Interviewer: The target is a lanthionine synthetase LanC family protein from Lactococcus, possibly just one domain of it: MFLLTYNFEKYEKQIIKIANGMDVKFSKSMDFEKGLSGIAYFLLMVYQKTGNKKYLSWADEQLRTCKLFIKNKKLYNFYTKSYEEGFLKGYEGYKFIKELRRKL

The starting nanobody, numbered sequentially along its chain: QVQLAESGGGLVQPGGSLRLSCSASGGTSDIIYTGWYRQAPGKQRELVASILSPPRILTNYADSVKGRFTISRDNVEKRVYLEMNNLKPEDTAVYYCNAATVAGEYWGQGTQVTVSS

The predicted pose of the binder on its target:
Amino acid sequence: MFLLTYNFEKYEKQIIKIANGMDVKFSKSMDFEKGLSGIAYFLLMVYQKTGNKKYLSWADEQLRTCKLFIKNKKLYNFYTKSYEEGFLKGYEGYKFIKELRRKL
Amino acid sequence: QVQLAESGGGLVQPGGSLRLSCSASGGTSDIIYTGWYRQAPGKQRELVASILSPPRILTNYADSVKGRFTISRDNVEKRVYLEMNNLKPEDTAVYYCNAATVAGEYWGQGTQVTVSS
């Protein structure tokens, strides 16, 4: 999924079709690797390429959901069943995606 | 498969400077995150600095290195740098490059930085 975002010009129709299916309100996890932080990153990338603000709105809601699972700069990971700090599984991923959103 | 190689470590006096380099080979166009970690003898590995791109360049620093260290990315050479200034003995450690794609994570072998009189 994310590889297609980096080659938007070649795969535009497929990427937009996937993105339009990603108004995800809740996921099994909140992390970058398998959860809402990663979905939000993808939608922000598609927003950057298309200018369509619906993707921004969807990502905003997803990041708000992720925030509910943060304590002491750690993100609860539903697959590891623990609070995590790293990029893929934890808070670092969420923090970067939230910061990316703030600058768009 | 992405492979990472660190370089630029060495021995330096307090107050000195070093620039670490992390070069990546393989499927490097998929890398979105690069972090520099360090581990001193008898201590846990800790994040020093990290960089996220694309679509924008975002950076993060440990409090102990803010204002002294700078992380940067050279897209032409496919390298990530850690510029370390005003080095202190407590910066002595093995420094590791860490890179992530959306689905995977990779580590370098490490490079030794020693700050001593």
């Amino acid at each position: 999924m994310f590889l297609l975002t980096y080659n938007f010009e070649k795969y535009e129709k497929q990427i937009i079709k996937i993105a339009n299916g990603m108004d995800v309100k809740f996921s099994k996890s909140m992390d970058f690797e398998k959860g809402l932080s990663g979905i939000a990153y993808f939608l922000l990338m598609v927003y950057q390429k298309t200018g369509n603000k619906k993707y921004l709105s969807w990502a905003d809601e997803q990041l708000r959901t992720c925030k509910l699972f943060i304590k002491n700069k750690k993100l609860y990971n539903f697959y590891t069943k623990s609070y995590e700090e790293g990029f893929l599984k934890g808070y670092e991923g969420y923090k970067f995606i939230k910061e990316l959103r703030r600058k768009l | 498969q992405v492979q990472l190689a660190e370089s630029g470590g060495g021995l330096v006096q307090p107050g000195g400077s070093l620039r670490l380099s992390c070069s990546a080979s393989g499927g490097t166009s998929d890398i979105i995150y690069t972090g520099w970690y360090r581990q001193a003898p008898g201590k846990q590995r800790e994040l020093v600095a990290s960089i996220l791109s694309p679509p924008r360049i975002l950076t993060n620093y440990a409090d102990s290195v803010k204002g002294r260290f700078t992380i940067s990315r050279d897209n032409v050479e496919k390298r990530v740098y850690l510029e370390m200034n005003n080095l202190k003995p407590e910066d002595t450690a093995v420094y590791y490059c860490n890179a992530a794609t959306v689905a995977g994570e990779y580590w370098g072998q490490g490079t030794q930085v020693t700050v001593s009189s």

Designer: Every structure and every effect on binding here is a computer prediction, not a measurement.

Interviewer: The first round is V102Q, in the binder's CDR3, where Val102 rests against the target's Phe2 and Phe32. Would it leave predicted binding any different?

Designer: No, essentially no different, so the starting design remains the incumbent. Gln102 lies against the target's Met1 and hydrogen-bonds to Thr5 and the backbone of Met1 and Phe2. Those polar contacts may roughly repay the lost hydrophobic packing.

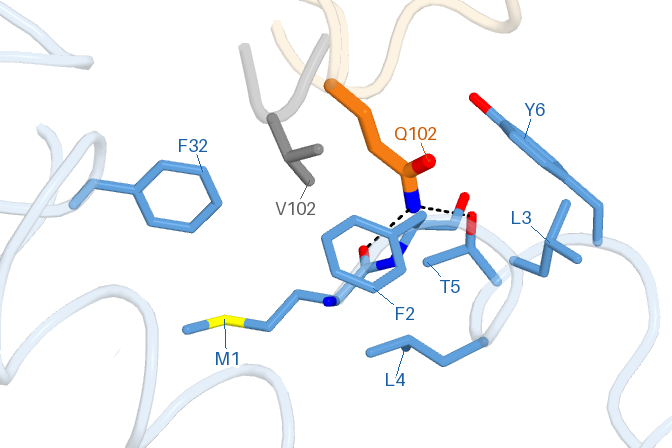
V102Q near the target's Met1, Phe2, Thr5 and Phe32, with the old side chain gray, the new one orange and target residues blue. In every panel, a dashed line is a polar contact in that particular model; the text counts only contacts that most of the models share.

Interviewer: Next come I32F, R56L, I57P and V102I together. The binder's Ile32, in CDR1, meets the target's Phe32 and Phe87. In CDR2, Arg56 lies along the target's Leu100, Lys103 and Leu104, while Ile57 has no steady partner. Val102 is as before. Any predicted binding penalty?

Designer: Yes, a large one. The binder no longer has a reliable placement, and no single change can be blamed.

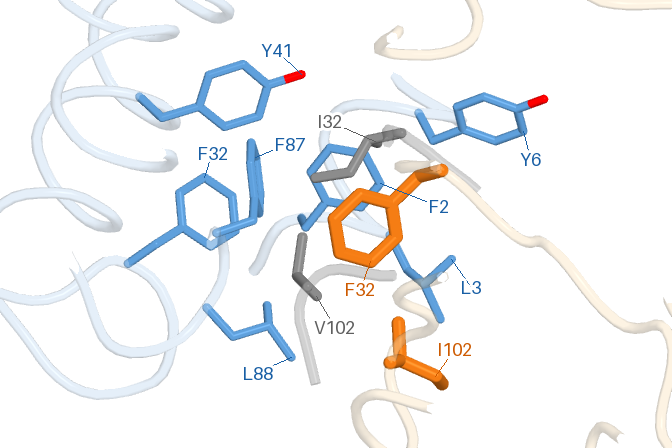
I32F and V102I near the target's Phe2, Leu3, Phe32 and Phe87.

Interviewer: Leu58, in CDR2, nestles among the target's Phe96, Glu99, Leu100 and Lys103. How would predicted binding shift with L58D?

Designer: It would probably weaken sharply, and the binding geometry becomes uncertain. Aspartate likely gives up hydrophobic contact along this helix while bringing a negative charge near Glu99.

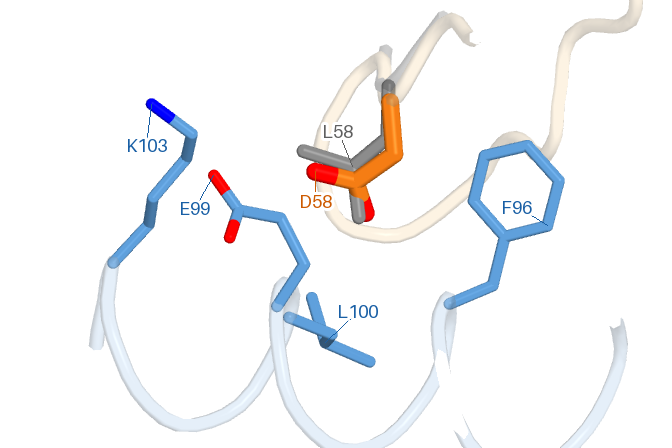
L58D laid onto the earlier design's pose, beside the target's Phe96, Glu99, Leu100 and Lys103.

Interviewer: Take R56L alone, replacing the arginine that lies along the target's Leu100, Lys103 and Leu104. Would the binder be expected to bind any differently from the incumbent?

Designer: Yes, far more weakly in the prediction, with no dependable pose. Leucine looks a reasonable match for those neighbours, so the contacts don't explain its effect in this sequence.

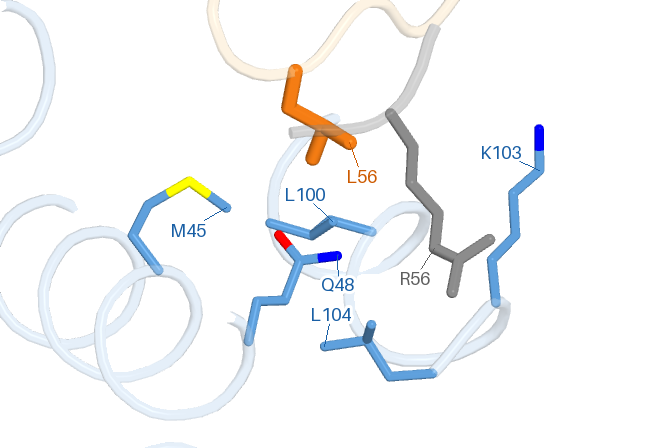
R56L beside the target's Leu100, Lys103 and Leu104.

Interviewer: L58E returns to the leucine among the target's Phe96, Glu99, Leu100 and Lys103. Any computed binding penalty?

Designer: Yes, a clear one, though smaller than with aspartate. The placement is again uncertain. Glutamate's longer chain may preserve a little packing, but it still puts an acid into a largely hydrophobic spot.

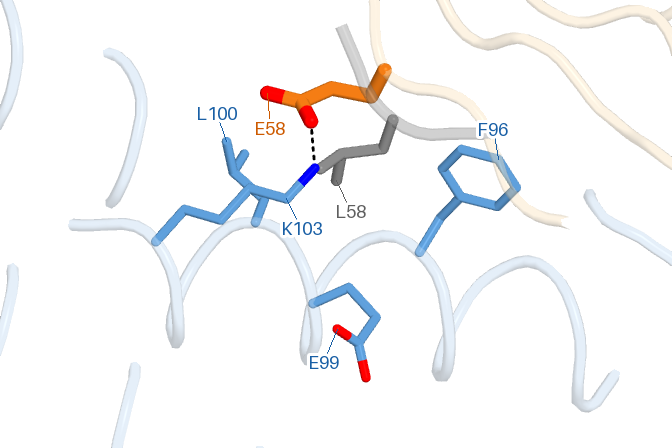
L58E beside the target's Phe96, Glu99, Leu100 and Lys103.

Interviewer: How would modelled binding shift with V102I alone, at the valine touching the target's Phe2 and Phe32?

Designer: It would likely weaken. Ile102 keeps the target's Phe2 but trades Phe32 for Leu3, while the binder's Glu105 settles against the target's Leu88. The extra bulk may push the loop into a less favorable position.

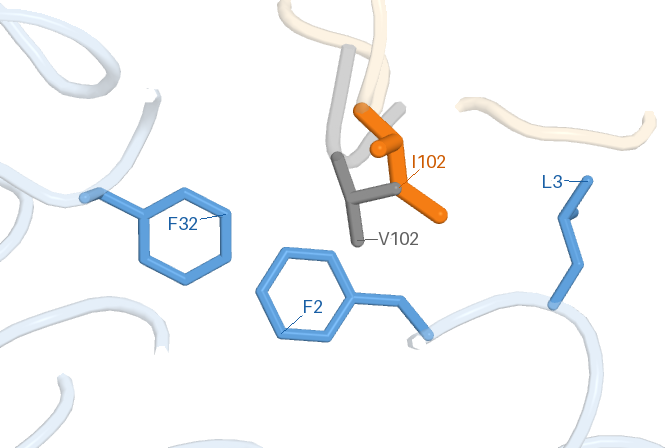
V102I near the target's Phe2, Leu3 and Phe32.

Interviewer: V102A shrinks that same valine beside the target's Phe2 and Phe32. Would predicted binding differ from the incumbent's?

Designer: Yes, it comes out weaker. Ala102 reaches only Phe2. Like isoleucine and glutamine, it loses the target's Phe32, and unlike glutamine it offers no side-chain hydrogen bonds that might compensate.

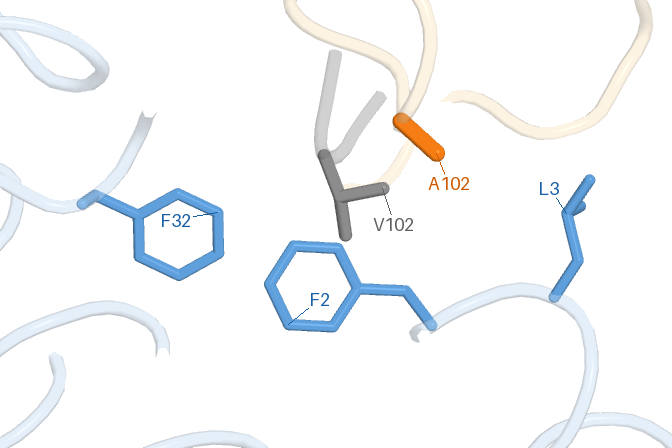
V102A near the target's Phe2, Leu3 and Phe32.

Interviewer: Now Y33E, L52Y, T59I and G104T together. Tyr33, in CDR1, contacts the target's Phe87, Glu92 and Phe96 and hydrogen-bonds to Glu92. In CDR2, Leu52 touches the same phenylalanines and Thr59 grazes Phe96. Gly104, in CDR3, just brushes the target's Leu88. Any predicted binding penalty?

Designer: Yes, a heavy one, and no trustworthy pose emerges. Swapping an aromatic hydrogen-bond donor for an acid beside Glu92 is a plausible cause, as is crowding by Tyr52, but this round can't separate the changes.

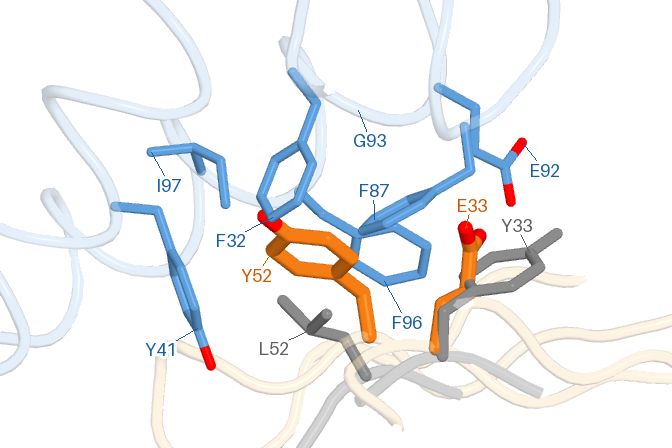
Y33E and L52Y laid onto the earlier design's pose, near the target's Phe87, Glu92 and Phe96.

Interviewer: Ile51, in CDR2, makes only glancing contact with the target's Phe96. How would computed binding shift with I51P?

Designer: It would probably weaken greatly, with the placement left in doubt. So little contact can't account for that. Proline restricts the backbone and lacks an amide hydrogen, so it may distort the strand carrying the binder's Ser50 and Leu52, which both touch the target.

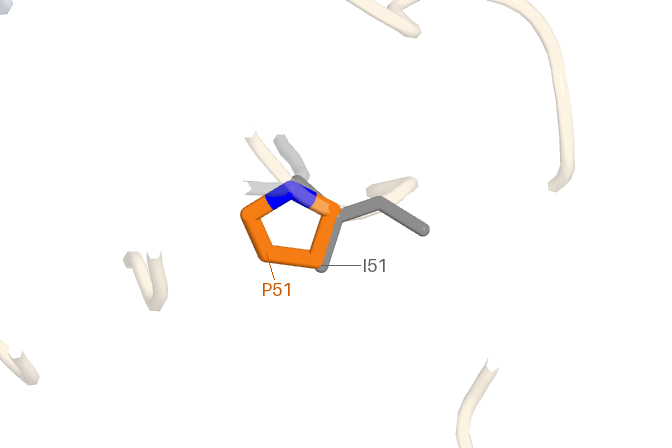
I51P, with no target residue close enough to be drawn.

Interviewer: L58F puts a ring where leucine meets the target's Phe96, Glu99, Leu100 and Lys103. Would that leave predicted binding any different?

Designer: Yes, weaker, again without a reliable pose. With both acids and an aromatic faring worse, I infer that this site selects for leucine's size and shape as well as its hydrophobicity.

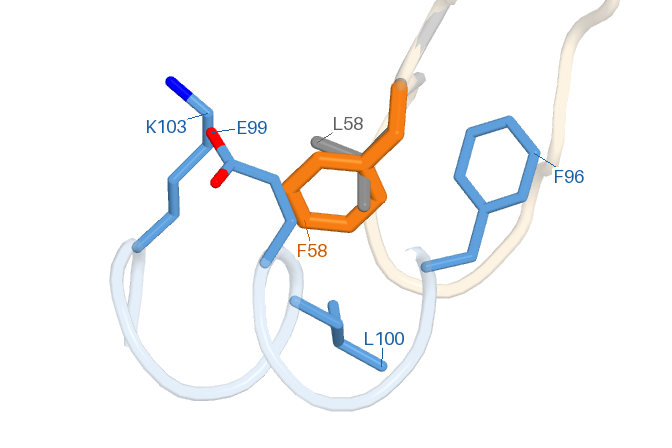
L58F laid onto the earlier design's pose, beside the target's Phe96, Glu99, Leu100 and Lys103.

Interviewer: The next round combines S53T, R56L, A100V and V102Q. Ser53, in CDR2, has no consistent partner, and Arg56 lies along the target's Leu100, Lys103 and Leu104. Ala100, in CDR3, touches the target's Phe87 and Leu88, and Val102 its Phe2 and Phe32. Any predicted binding penalty?

Designer: None; it's a predicted bonus, and all four changes enter the new incumbent. Leu56 and Val100 keep their predecessors' partners, Gln102 rests on the target's Leu3, and Thr53 makes no steady contact. Valine may fill the space by Phe87 and Leu88 better, but no change earns individual credit. R56L was very costly alone, so its effect evidently depends on its company.

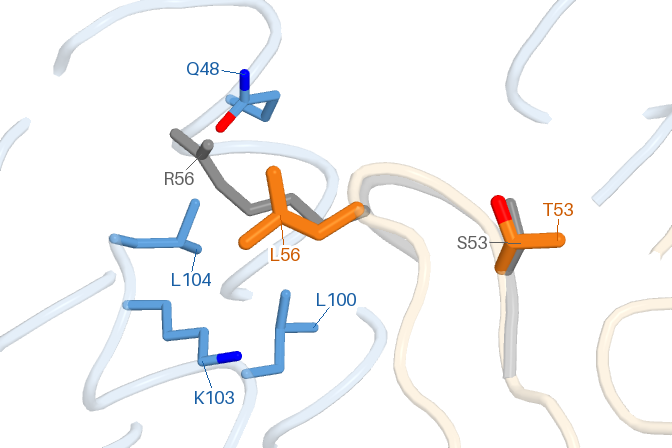
R56L and S53T, with the target's Gln48, Leu100, Lys103 and Leu104.

Interviewer: Consider D30S with the reversions T53S, V100A and Q102V. Asp30, in CDR1, now skims the target's Phe2 and Leu3. Thr53 has no steady partner, Val100 touches Phe87 and Leu88, and Gln102 touches Leu3. How would predicted binding shift?

Designer: It would likely weaken a great deal. Neither serine holds a contact, Ala100 keeps the same partners, and Val102 moves to the target's Met1. Elsewhere, Tyr33 loses its hydrogen bond to the target's Glu92, and Leu56 slips off Lys103 and Leu104. This fits the idea that Leu56 needs one or more of the changes it arrived with, though D30S may contribute.

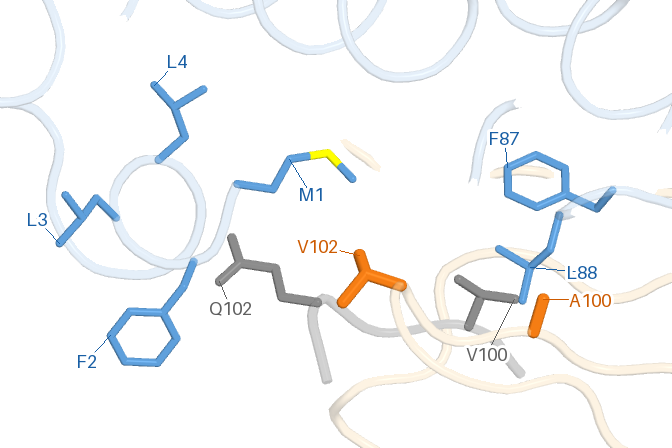
Q102V and V100A near the target's Met1, Phe2, Leu3, Phe87 and Leu88.

Interviewer: D30E lengthens that aspartate skimming the target's Phe2 and Leu3. Would modelled binding differ from the incumbent's?

Designer: Yes, it comes out stronger, and Glu30 is carried forward. It lies against the target's Tyr6, and the binder's Gln102 gains contact with Phe2. The charge is unchanged, so the benefit probably comes from the extra reach.

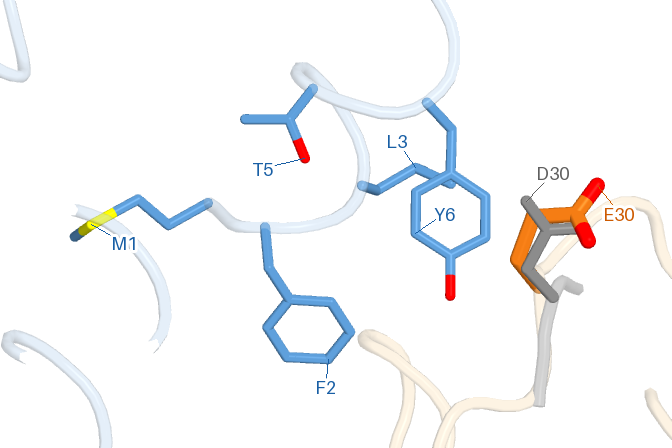
D30E near the target's Phe2, Leu3 and Tyr6.

Interviewer: L52Q replaces the leucine lying against the target's Phe87 and Phe96. Any computed binding penalty?

Designer: Yes, a severe one, and the pose becomes unreliable. Glutamine is similar in size, but burying its amide against those rings probably costs hydrogen bonds to water and returns little.

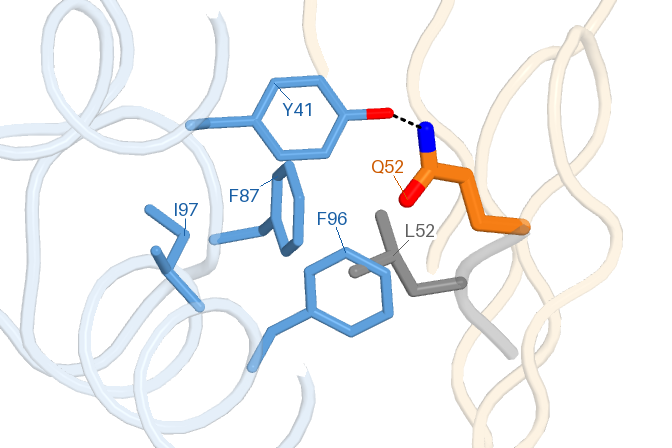
L52Q near the target's Tyr41, Phe87, Phe96 and Ile97.

Interviewer: Now E30D, I32F, P54F and Q102I. Glu30 touches the target's Tyr6, and Ile32 the target's Phe2, Tyr6 and Phe32. Pro54, in CDR2, meets the target's Tyr6 and Met45, with a backbone hydrogen bond to Tyr41. Gln102 touches Phe2 and Leu3. How would predicted binding shift?

Designer: It would probably weaken. Asp30 has no steady contact, and the binder's new Phe32 trades the target's Tyr6 for Phe87. Phe54 and Ile102 keep the existing partners. The binder's framework Asn60 now touches the target's Lys95 without its former hydrogen bond. Undoing D30E may explain some of the loss, but the changes aren't isolated.

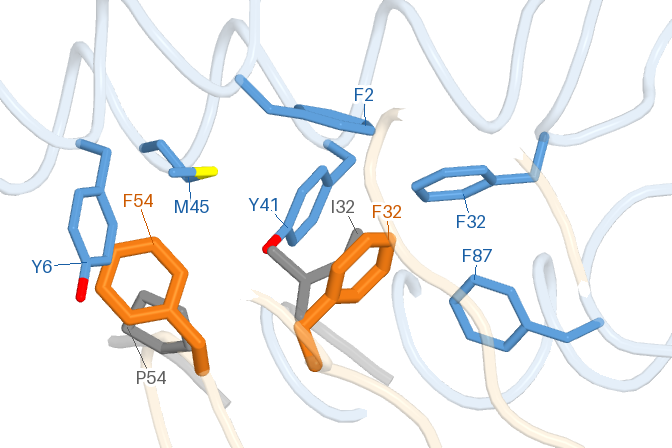
I32F and P54F near the target's Phe2, Tyr6, Phe32, Tyr41, Met45 and Phe87.

Interviewer: Glu105, in CDR3, leans on the target's Leu88. Would E105S leave predicted binding any different from the incumbent's?

Designer: Yes, stronger, and it is kept. Ser105 hardly reaches Leu88, so added contact isn't the explanation. Removing a charge from beside a hydrophobic residue may be what helps.

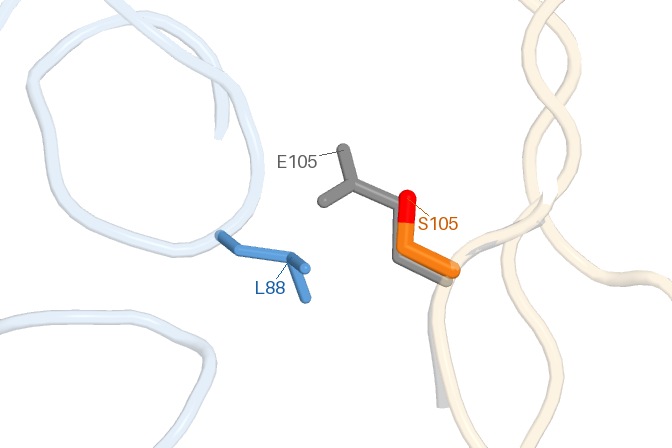
E105S beside the target's Leu88.

Interviewer: Which design is best overall?

Designer: That one, carrying D30E, S53T, R56L, A100V, V102Q and E105S. It has a confidently modelled interface and is predicted to bind far better than the start: QVQLAESGGGLVQPGGSLRLSCSASGGTSEIIYTGWYRQAPGKQRELVASILTPPLILTNYADSVKGRFTISRDNVEKRVYLEMNNLKPEDTAVYYCNAVTQAGSYWGQGTQVTVSS

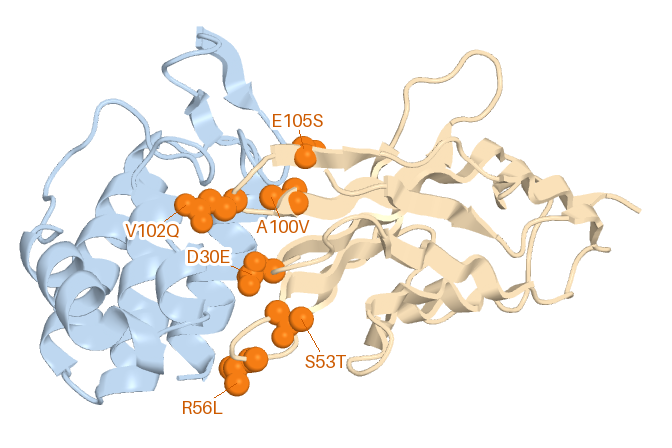
The whole final complex, with the target pale blue, the binder pale orange and side chains that differ from the start as orange spheres.

Interviewer: What does this target want from a binder?

Designer: The predictions favor well-fitted hydrophobic side chains over its Phe87, Phe96 and Leu100, particularly the binder's Leu52 and Leu58, alongside Tyr33. Polar anchors accompany them, though none is tested alone: Tyr33 and Ser50 hydrogen-bond to the target's Glu92, Asn60 to Lys95, and Pro54's backbone to Tyr41. Leu56, along the target's Leu100, Lys103 and Leu104, is favored only in the combination that brought Thr53, Val100 and Gln102.

At the target's N-terminus, the predictions favor longer polar side chains. In the final model the binder's Glu30 rests on Leu3, and Gln102 touches Phe2 and Leu3 and hydrogen-bonds to Leu3's backbone. Beside the target's Leu88, a small, neutral serine at binder position 105 does better than glutamate.

In the binder, the predictions argue against acids or phenylalanine at 58, glutamine at 52, proline at 51, alanine or isoleucine at 102, and R56L on its own.